# Designing a minibinder against a Roadblock/LAMTOR2 domain

The target was a Roadblock/LAMTOR2 domain-containing protein from a Deltaproteobacteria bacterium.

Target sequence: MTFREILERIVLQTPGALAGAVMAADGIPIDELEREEGSVDLTAVAVEFQRVLDQARKVAGALYGPSGGGLEELILITSVHQLYFRQIDDEFFVTIALKTTGSLGKARYLVRSLLQELRDAL

Starting binder sequence: RFKRYRVEIDIDDIRIYLFFRVDDDDDDDDDEEEEEEAKAIALAFLLSLGKGGPFPDLDPDSNPNVVVEIEQ

Computed backbone of the complex, before any changes:
Amino acid sequence: MTFREILERIVLQTPGALAGAVMAADGIPIDELEREEGSVDLTAVAVEFQRVLDQARKVAGALYGPSGGGLEELILITSVHQLYFRQIDDEFFVTIALKTTGSLGKARYLVRSLLQELRDAL
Amino acid sequence: RFKRYRVEIDIDDIRIYLFFRVDDDDDDDDDEEEEEEAKAIALAFLLSLGKGGPFPDLDPDSNPNVVVEIEQ
């Protein structure tokens, strides 16, 4: 499967999902998908989420060190959005953005069930 | 083998879950020491969110709720 096909399955099958992206570790998107183009300012949301993610990775890396472990998932729930991060491998991760009414559990389940397809597409 | 930690942080209108994987090849630490390390991560991360971070209006005195659990 391509990254686009995987993102389509996750985003379109998850109630309330707004967008998804596969990202390199430095924050450069490989591919991204919006459920409804131009309906949400996802750039602003991604910037705030990336700042949270960078701090979580920094703190986890400082305490558990190289090769000993790391951040696997992060969920951020605010009054405006639900945001989900999943590490794919050392170099890449996937993010999903949802409405506050969206099914975060479905998003998490689909990402975890498609994780091997994500690894194979890299 | 790996141990997995789930850290939940609730402060103001924000809820955060962190899921860490830690390499369990070193048998020197017991579960209590590992939980204290996970709490230290949670507190350091929480402080980083306000001070110069993405949520500068976060009130550090708002009495945050922090829960740490070991998962199989």

All structures and changes in binding described here were computed, not measured.

## The second strand and its neighbours

The first mutant combined R15D in the binder's second strand with F45M in its helix. R15 had packed against target I77 and shared a backbone hydrogen bond with it, while F45 had rested on target Q55 and A56. For this binder, the pair was predicted to hinder binding, so the starting design remained the current lead. D15 kept the hydrogen bond but lost the packing, M45 touched the same residues as F45, and binder P54 left target V52. Reduced nonpolar coverage may have been the cost, though neither edit was tested alone.

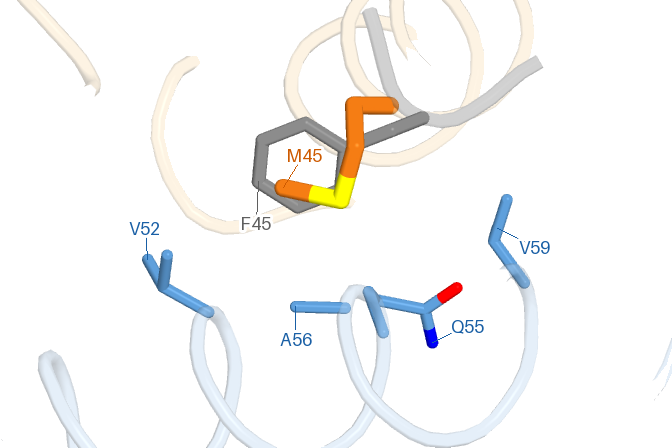
F45M near target V52, Q55, A56 and V59, with the old side chain gray, the new one orange and target residues blue. Only one of the repeated predictions is pictured each time, with dashes for its possible hydrogen bonds; the text goes by what most predictions agree on, which may be fewer bonds.

The next mutant carried I14L and V22I in the same strand. I14 had only grazed target L76 and I77, and V22 had lain against target Y64. With both applied, binding was expected to stay about the same, and neither was kept. L14 reached target T78 and I22 stayed on Y64, so the new contact brought no evident net gain.

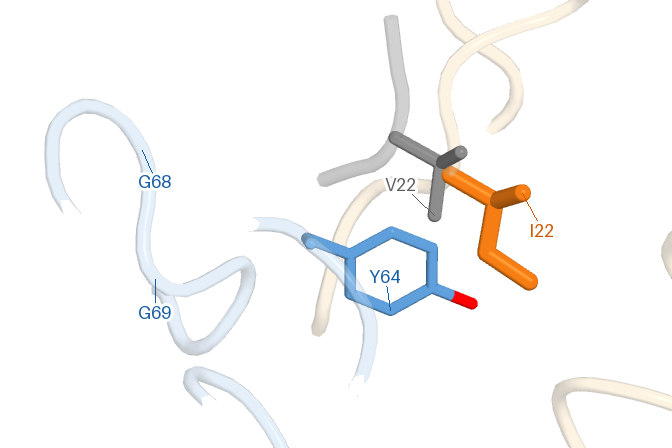
V22I beside target Y64, G68 and G69.

R21K changed a strand residue that packed on target E72, formed a salt bridge with it and hydrogen-bonded to the backbone of target G70. Against the target, it made for an essentially unchanged binder in the prediction. K21 lost only the salt bridge, while binder F19 and D23 gained contacts with target I75 and S67, respectively. Either the bridge mattered little or these gains compensated.

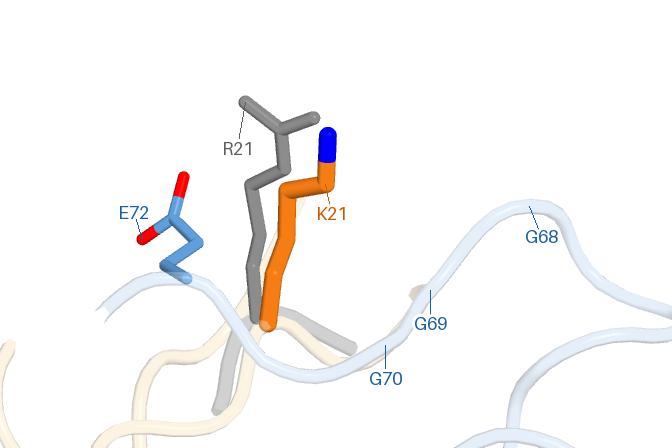
R21K with target G68, G69, G70 and E72.

P54L replaced a binder loop proline that sat on R51 and V52 of the target's helix. The computed call was no real difference. L54 packed on target E48 instead, suggesting that an aliphatic side chain could find an alternative resting place.

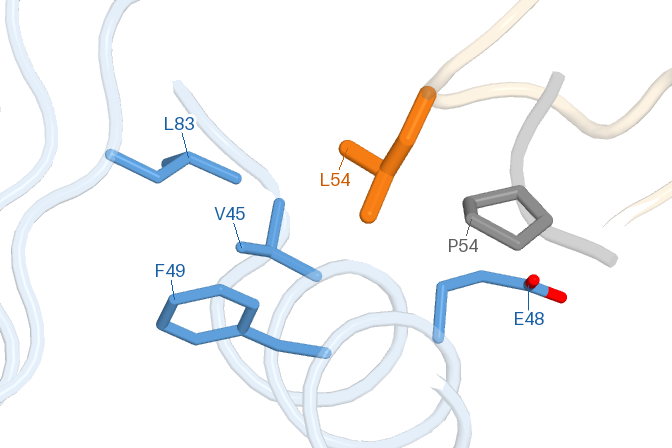
P54L near target V45, E48, F49 and L83, with the old binder laid onto the new pose.

F19Y added a hydroxyl to a strand residue that packed on target E73 and R108 and made backbone hydrogen bonds with target E72 and E73. For this binder, the edit was predicted to be binding-neutral. Y19 preserved those contacts, and the shared aromatic ring probably did the same job.

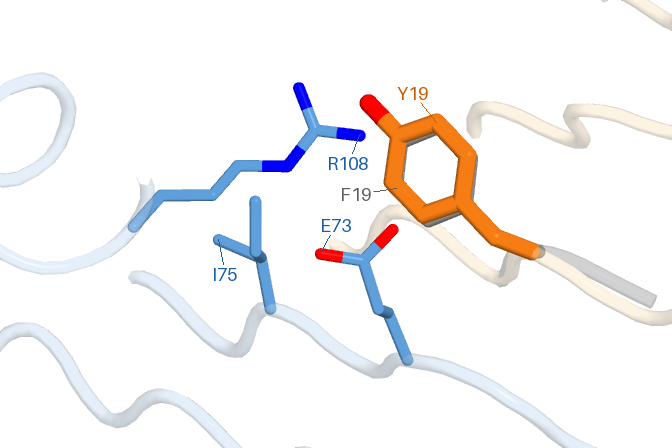
F19Y beside target E73, I75 and R108.

L18R and V22M came together in the strand, where L18 had packed on target L71 and L74, and V22 on target Y64. When they were applied, binding was expected to weaken sharply. No reliable bound structure emerged. Placing a charged arginine among leucines was a plausible cause, but a contribution from M22 could not be excluded.

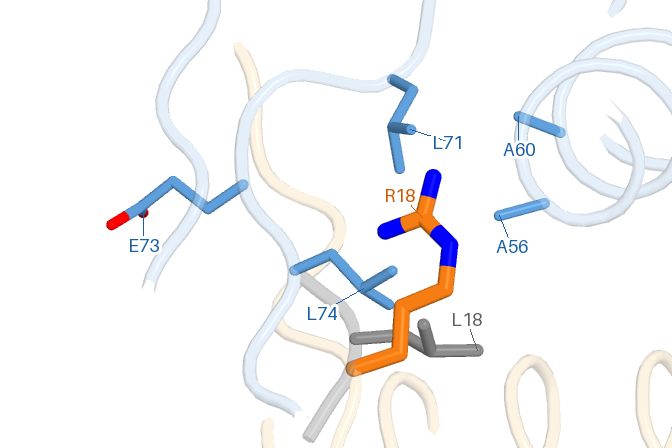
L18R among target A56, A60, L71, E73 and L74.

V22I was then tried alone, again changing the residue against target Y64. It made for a better predicted binder and became the current lead. I22 still packed on Y64, and binder L49 lost contact with target V52, so the contacts did not explain the gain. Isoleucine may have filled the space better while keeping valine's strand-favoring β-branch. In hindsight, I14L may have masked this benefit.

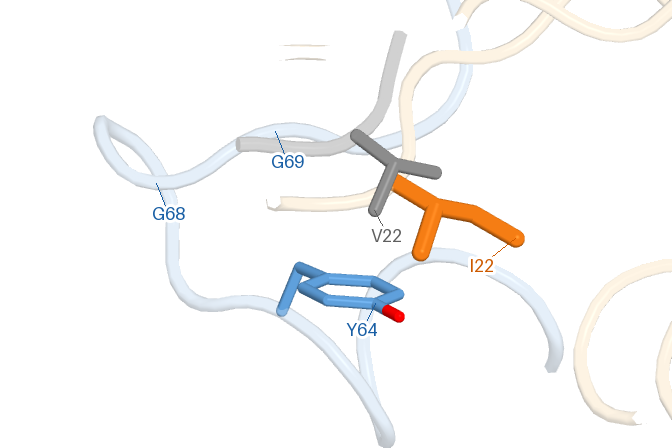
V22I on its own, near target Y64, G68 and G69.

## The helix and the loop beyond it

A44P put proline into the binder's helix, where alanine had touched target V59. The computed call was much worse. P44 met target L63 instead, and binder I41, F45 and S48 lost packing on target V59, V52 and Q55, respectively. Proline lacks the amide hydrogen needed for helical hydrogen bonding and probably distorted the helix, a cost that new contacts along the strand did not repay.

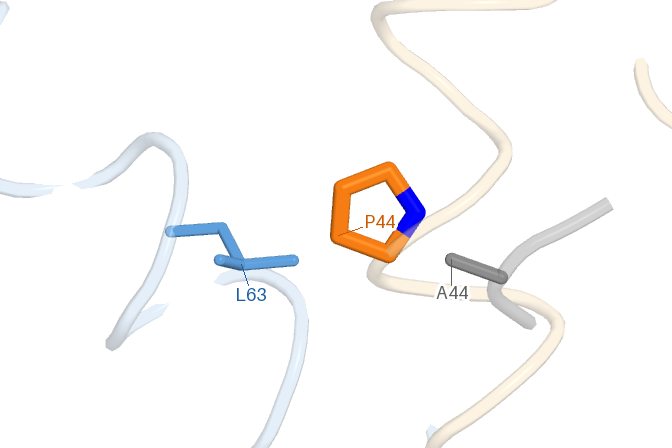
A44P beside target L63, with the old binder laid onto the new pose.

P54F introduced an aromatic ring at the loop position covering target R51 and V52. For this binder, it was predicted to hinder binding severely. F54 retained only R51, and binder F55 also lost V52, although binder L49 gained target V52 and Q55. Since leucine had been tolerated, the bulky ring was a likelier problem than the loss of proline itself.

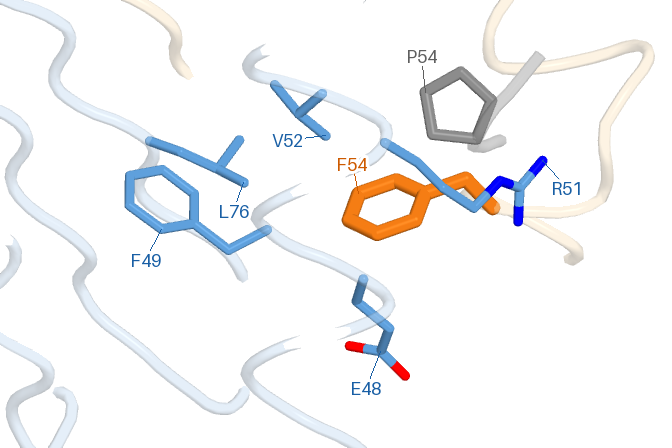
P54F near target E48, F49, R51, V52 and L76.

F55M altered the adjacent loop residue, which had packed on target E48, V52 and L76. When it was applied, binding was expected to hold roughly steady. M55 kept only V52, while binder I41 gained target A60 and binder A44 lost target V59. An aromatic ring appeared dispensable here.

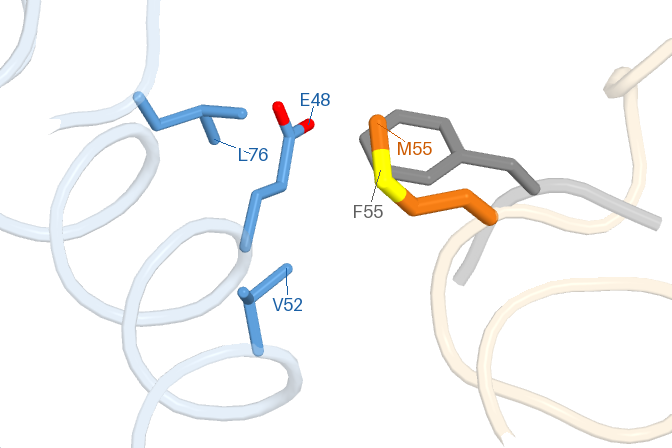
F55M with target E48, V52 and L76.

A44M lengthened the helix residue facing target V59. Against the target, it made for a worse predicted binder. M44 touched both V59 and L63, so additional contact was no guarantee of improvement. Methionine suits helices well, which suggested crowding in a space better fitted to alanine.

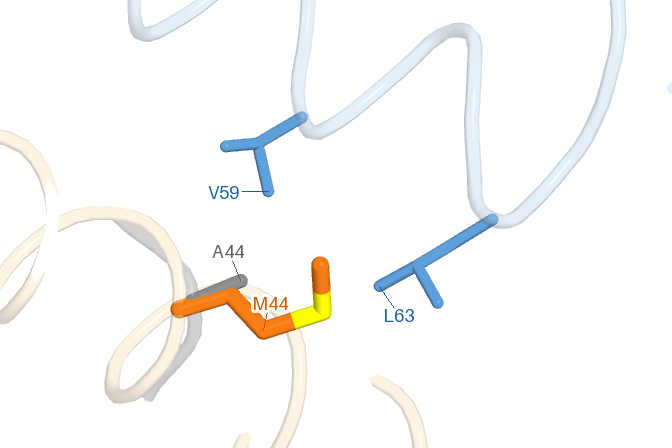
A44M beside target V59 and L63.

## The strand and loop on the target's helix

I22L swapped the strand residue on target Y64 for its isomer. The computed call was worse, and I22 stayed. L22 still touched Y64, pointing to shape as the likely difference: leucine branches farther from the backbone than isoleucine or valine and favors strands less.

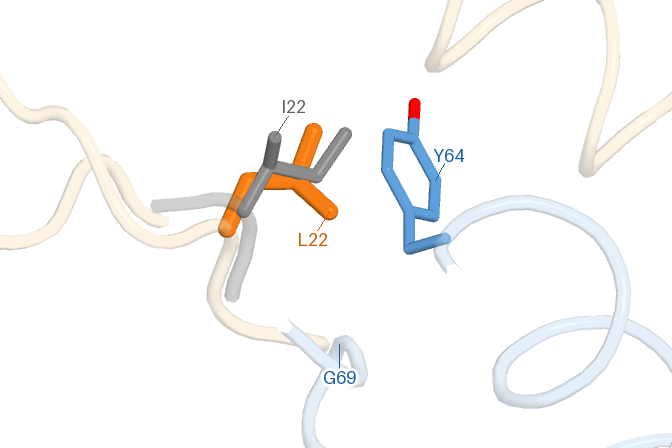
I22L near target Y64 and G69.

The following mutant paired F20L in the strand with F55L in the loop. In the current lead, F20 only brushed target G70, L71 and E72, while F55 packed on target E48, V52 and L76. For this binder, the pair was predicted to help binding, and it joined V22I in the current lead.

L20 packed on target L63 and L71, and L55 retained E48 and V52. Binder F19, I41 and P54 gained target I75, A60 and Q55, respectively, while binder R15, A44 and F45 each lost some packing. The smaller leucines may have let the surfaces settle together, but the credit could not be divided between them.

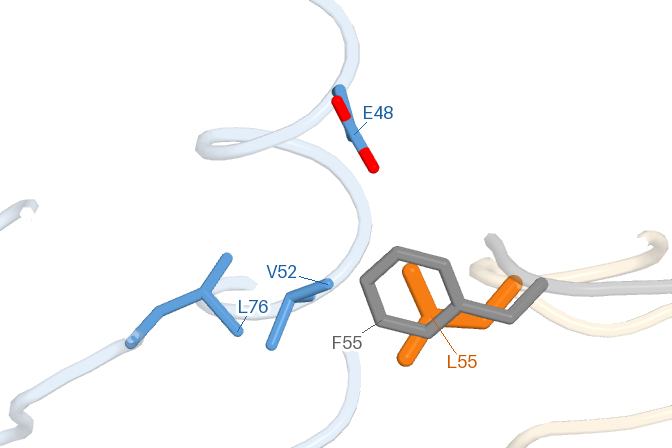
F55L with target E48, V52 and L76.

P54F was tried again in this background, where the proline touched target R51, V52 and Q55. When it was applied, binding was expected to weaken greatly. F54 lost those contacts and merely skimmed target E48. Binder F45 and L49 picked up V52, and binder E37 hydrogen-bonded to target Y64, but the ring again seemed to fit poorly.

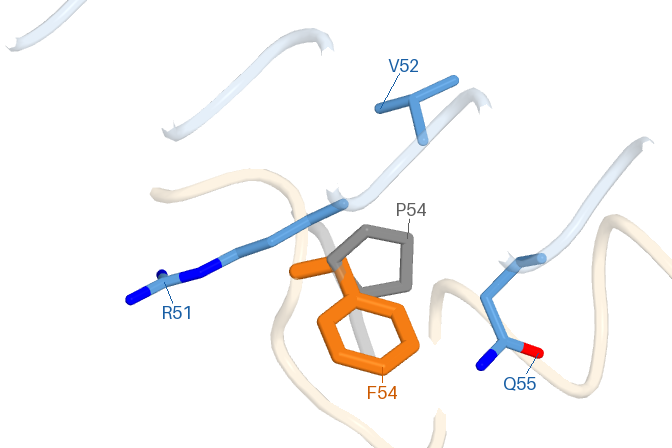
P54F beside target R51, V52 and Q55.

## The acidic loop and the surface around target L63

D26N removed a charge from a binder loop residue with no lasting target contact. It made for about the same predicted binder and was not kept. N26 also stayed clear of the target, which probably explained the indifference, although binder L55 lost target E48.

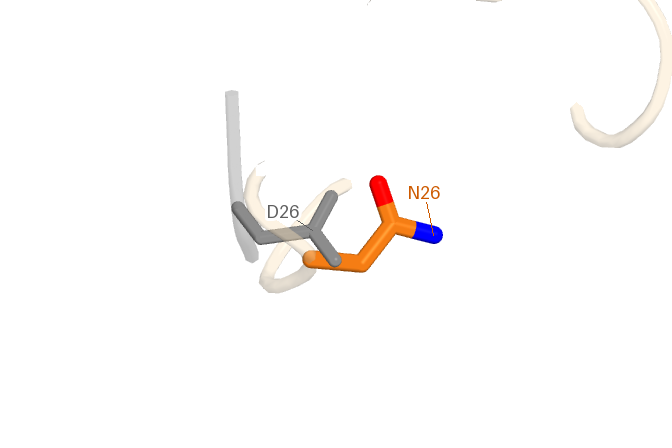
D26N, with no target residue close enough to be drawn.

E37H and I41Q changed the binder's helix, where E37 had packed on target L63, and I41 on target V59, A60 and L63. The computed call was much worse. H37 moved to target Y64, and Q41 kept the old contacts while adding Y64. Binder D23 and F45 gained packing, but binder P54 lost target R51, V52 and Q55. A polar amide on this hydrophobic patch may have been costly, though the edits were not separated.

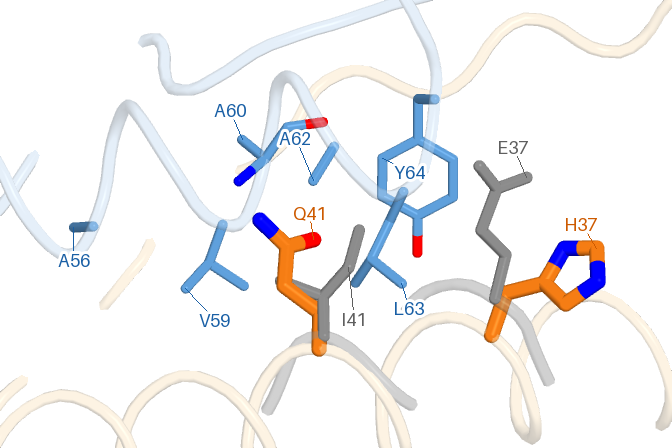
I41Q and E37H near target A56, V59, A60, A62, L63 and Y64.

D23P replaced the residue at the end of the binder's second strand, which had hydrogen-bonded to target S67. For this binder, it was predicted to hinder binding. P23 packed on target Y64 and S67, and binder E37 gained a hydrogen bond to Y64. The lost bond to S67, or proline's constraint on the backbone, probably outweighed these additions.

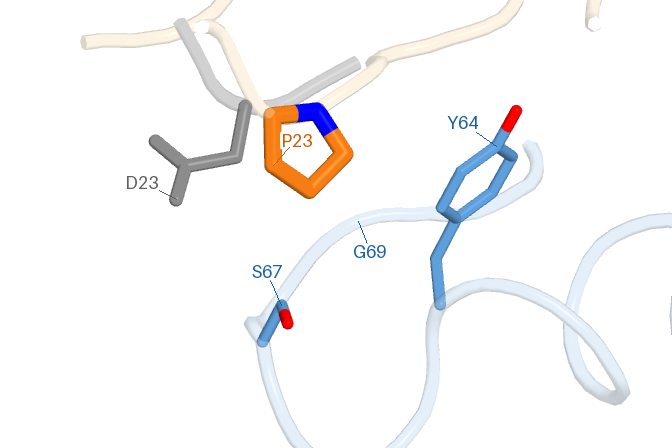
D23P with target Y64, S67 and G69.

Another mutant combined I41Q with G52T. I41 had covered target V59, A60 and L63, whereas G52, in a binder loop, had made no persistent contact. When both were applied, binding was expected to weaken drastically, and no dependable complex was obtained. Q41 was common to this mutant and the earlier pair, making it a suspect, but threonine could also have disallowed a loop conformation available to glycine.

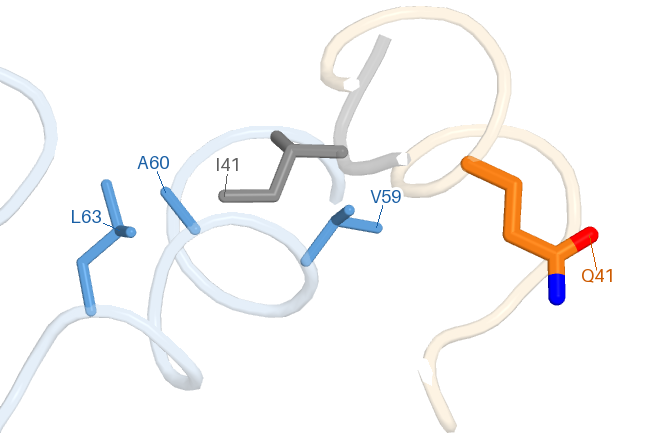
I41Q near target V59, A60 and L63, with the mutant laid onto the earlier design's pose.

## What the target favors

The best design carried F20L, V22I and F55L. It was predicted to bind far better than the start, with a confidently modelled interface in which I22 now packed on target L63.

Final binder sequence: RFKRYRVEIDIDDIRIYLFLRIDDDDDDDDDEEEEEEAKAIALAFLLSLGKGGPLPDLDPDSNPNVVVEIEQ

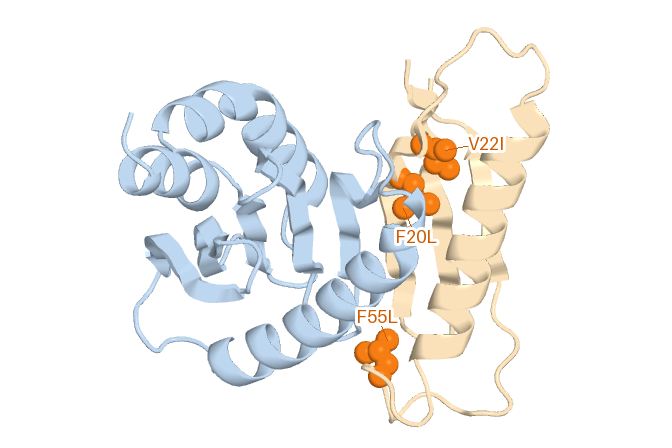
The final complex, with the target pale blue, the binder pale orange and side chains that differ from the start as orange spheres.

The predictions favored a binder strand paired with the target's strand, through backbone hydrogen bonds from binder R15, Y17, F19 and R21 to target I77, I75, E73, E72 and G70. Hydrophobic I16, L18 and L20 of the binder covered target L76, L74, L71 and L63. Binder position 22 did best with isoleucine, 19 accepted phenylalanine or tyrosine, and 21 accepted arginine or lysine. Binder R4 and R21 formed salt bridges with target E72, and aspartate at 23 was preferred to proline.

Against the target's helix, the predictions favored retaining nonpolar I41 and F45 in the binder, with a small alanine at 44. The binder's loop suited proline or leucine at 54 and accepted a range of hydrophobic residues at 55, near target V52. They disfavored proline or methionine at 44, phenylalanine at 54 and leucine at 22. With less certainty, since these edits came only in pairs, they also argued against aspartate at 15 and against charged or polar side chains at 18 and 41.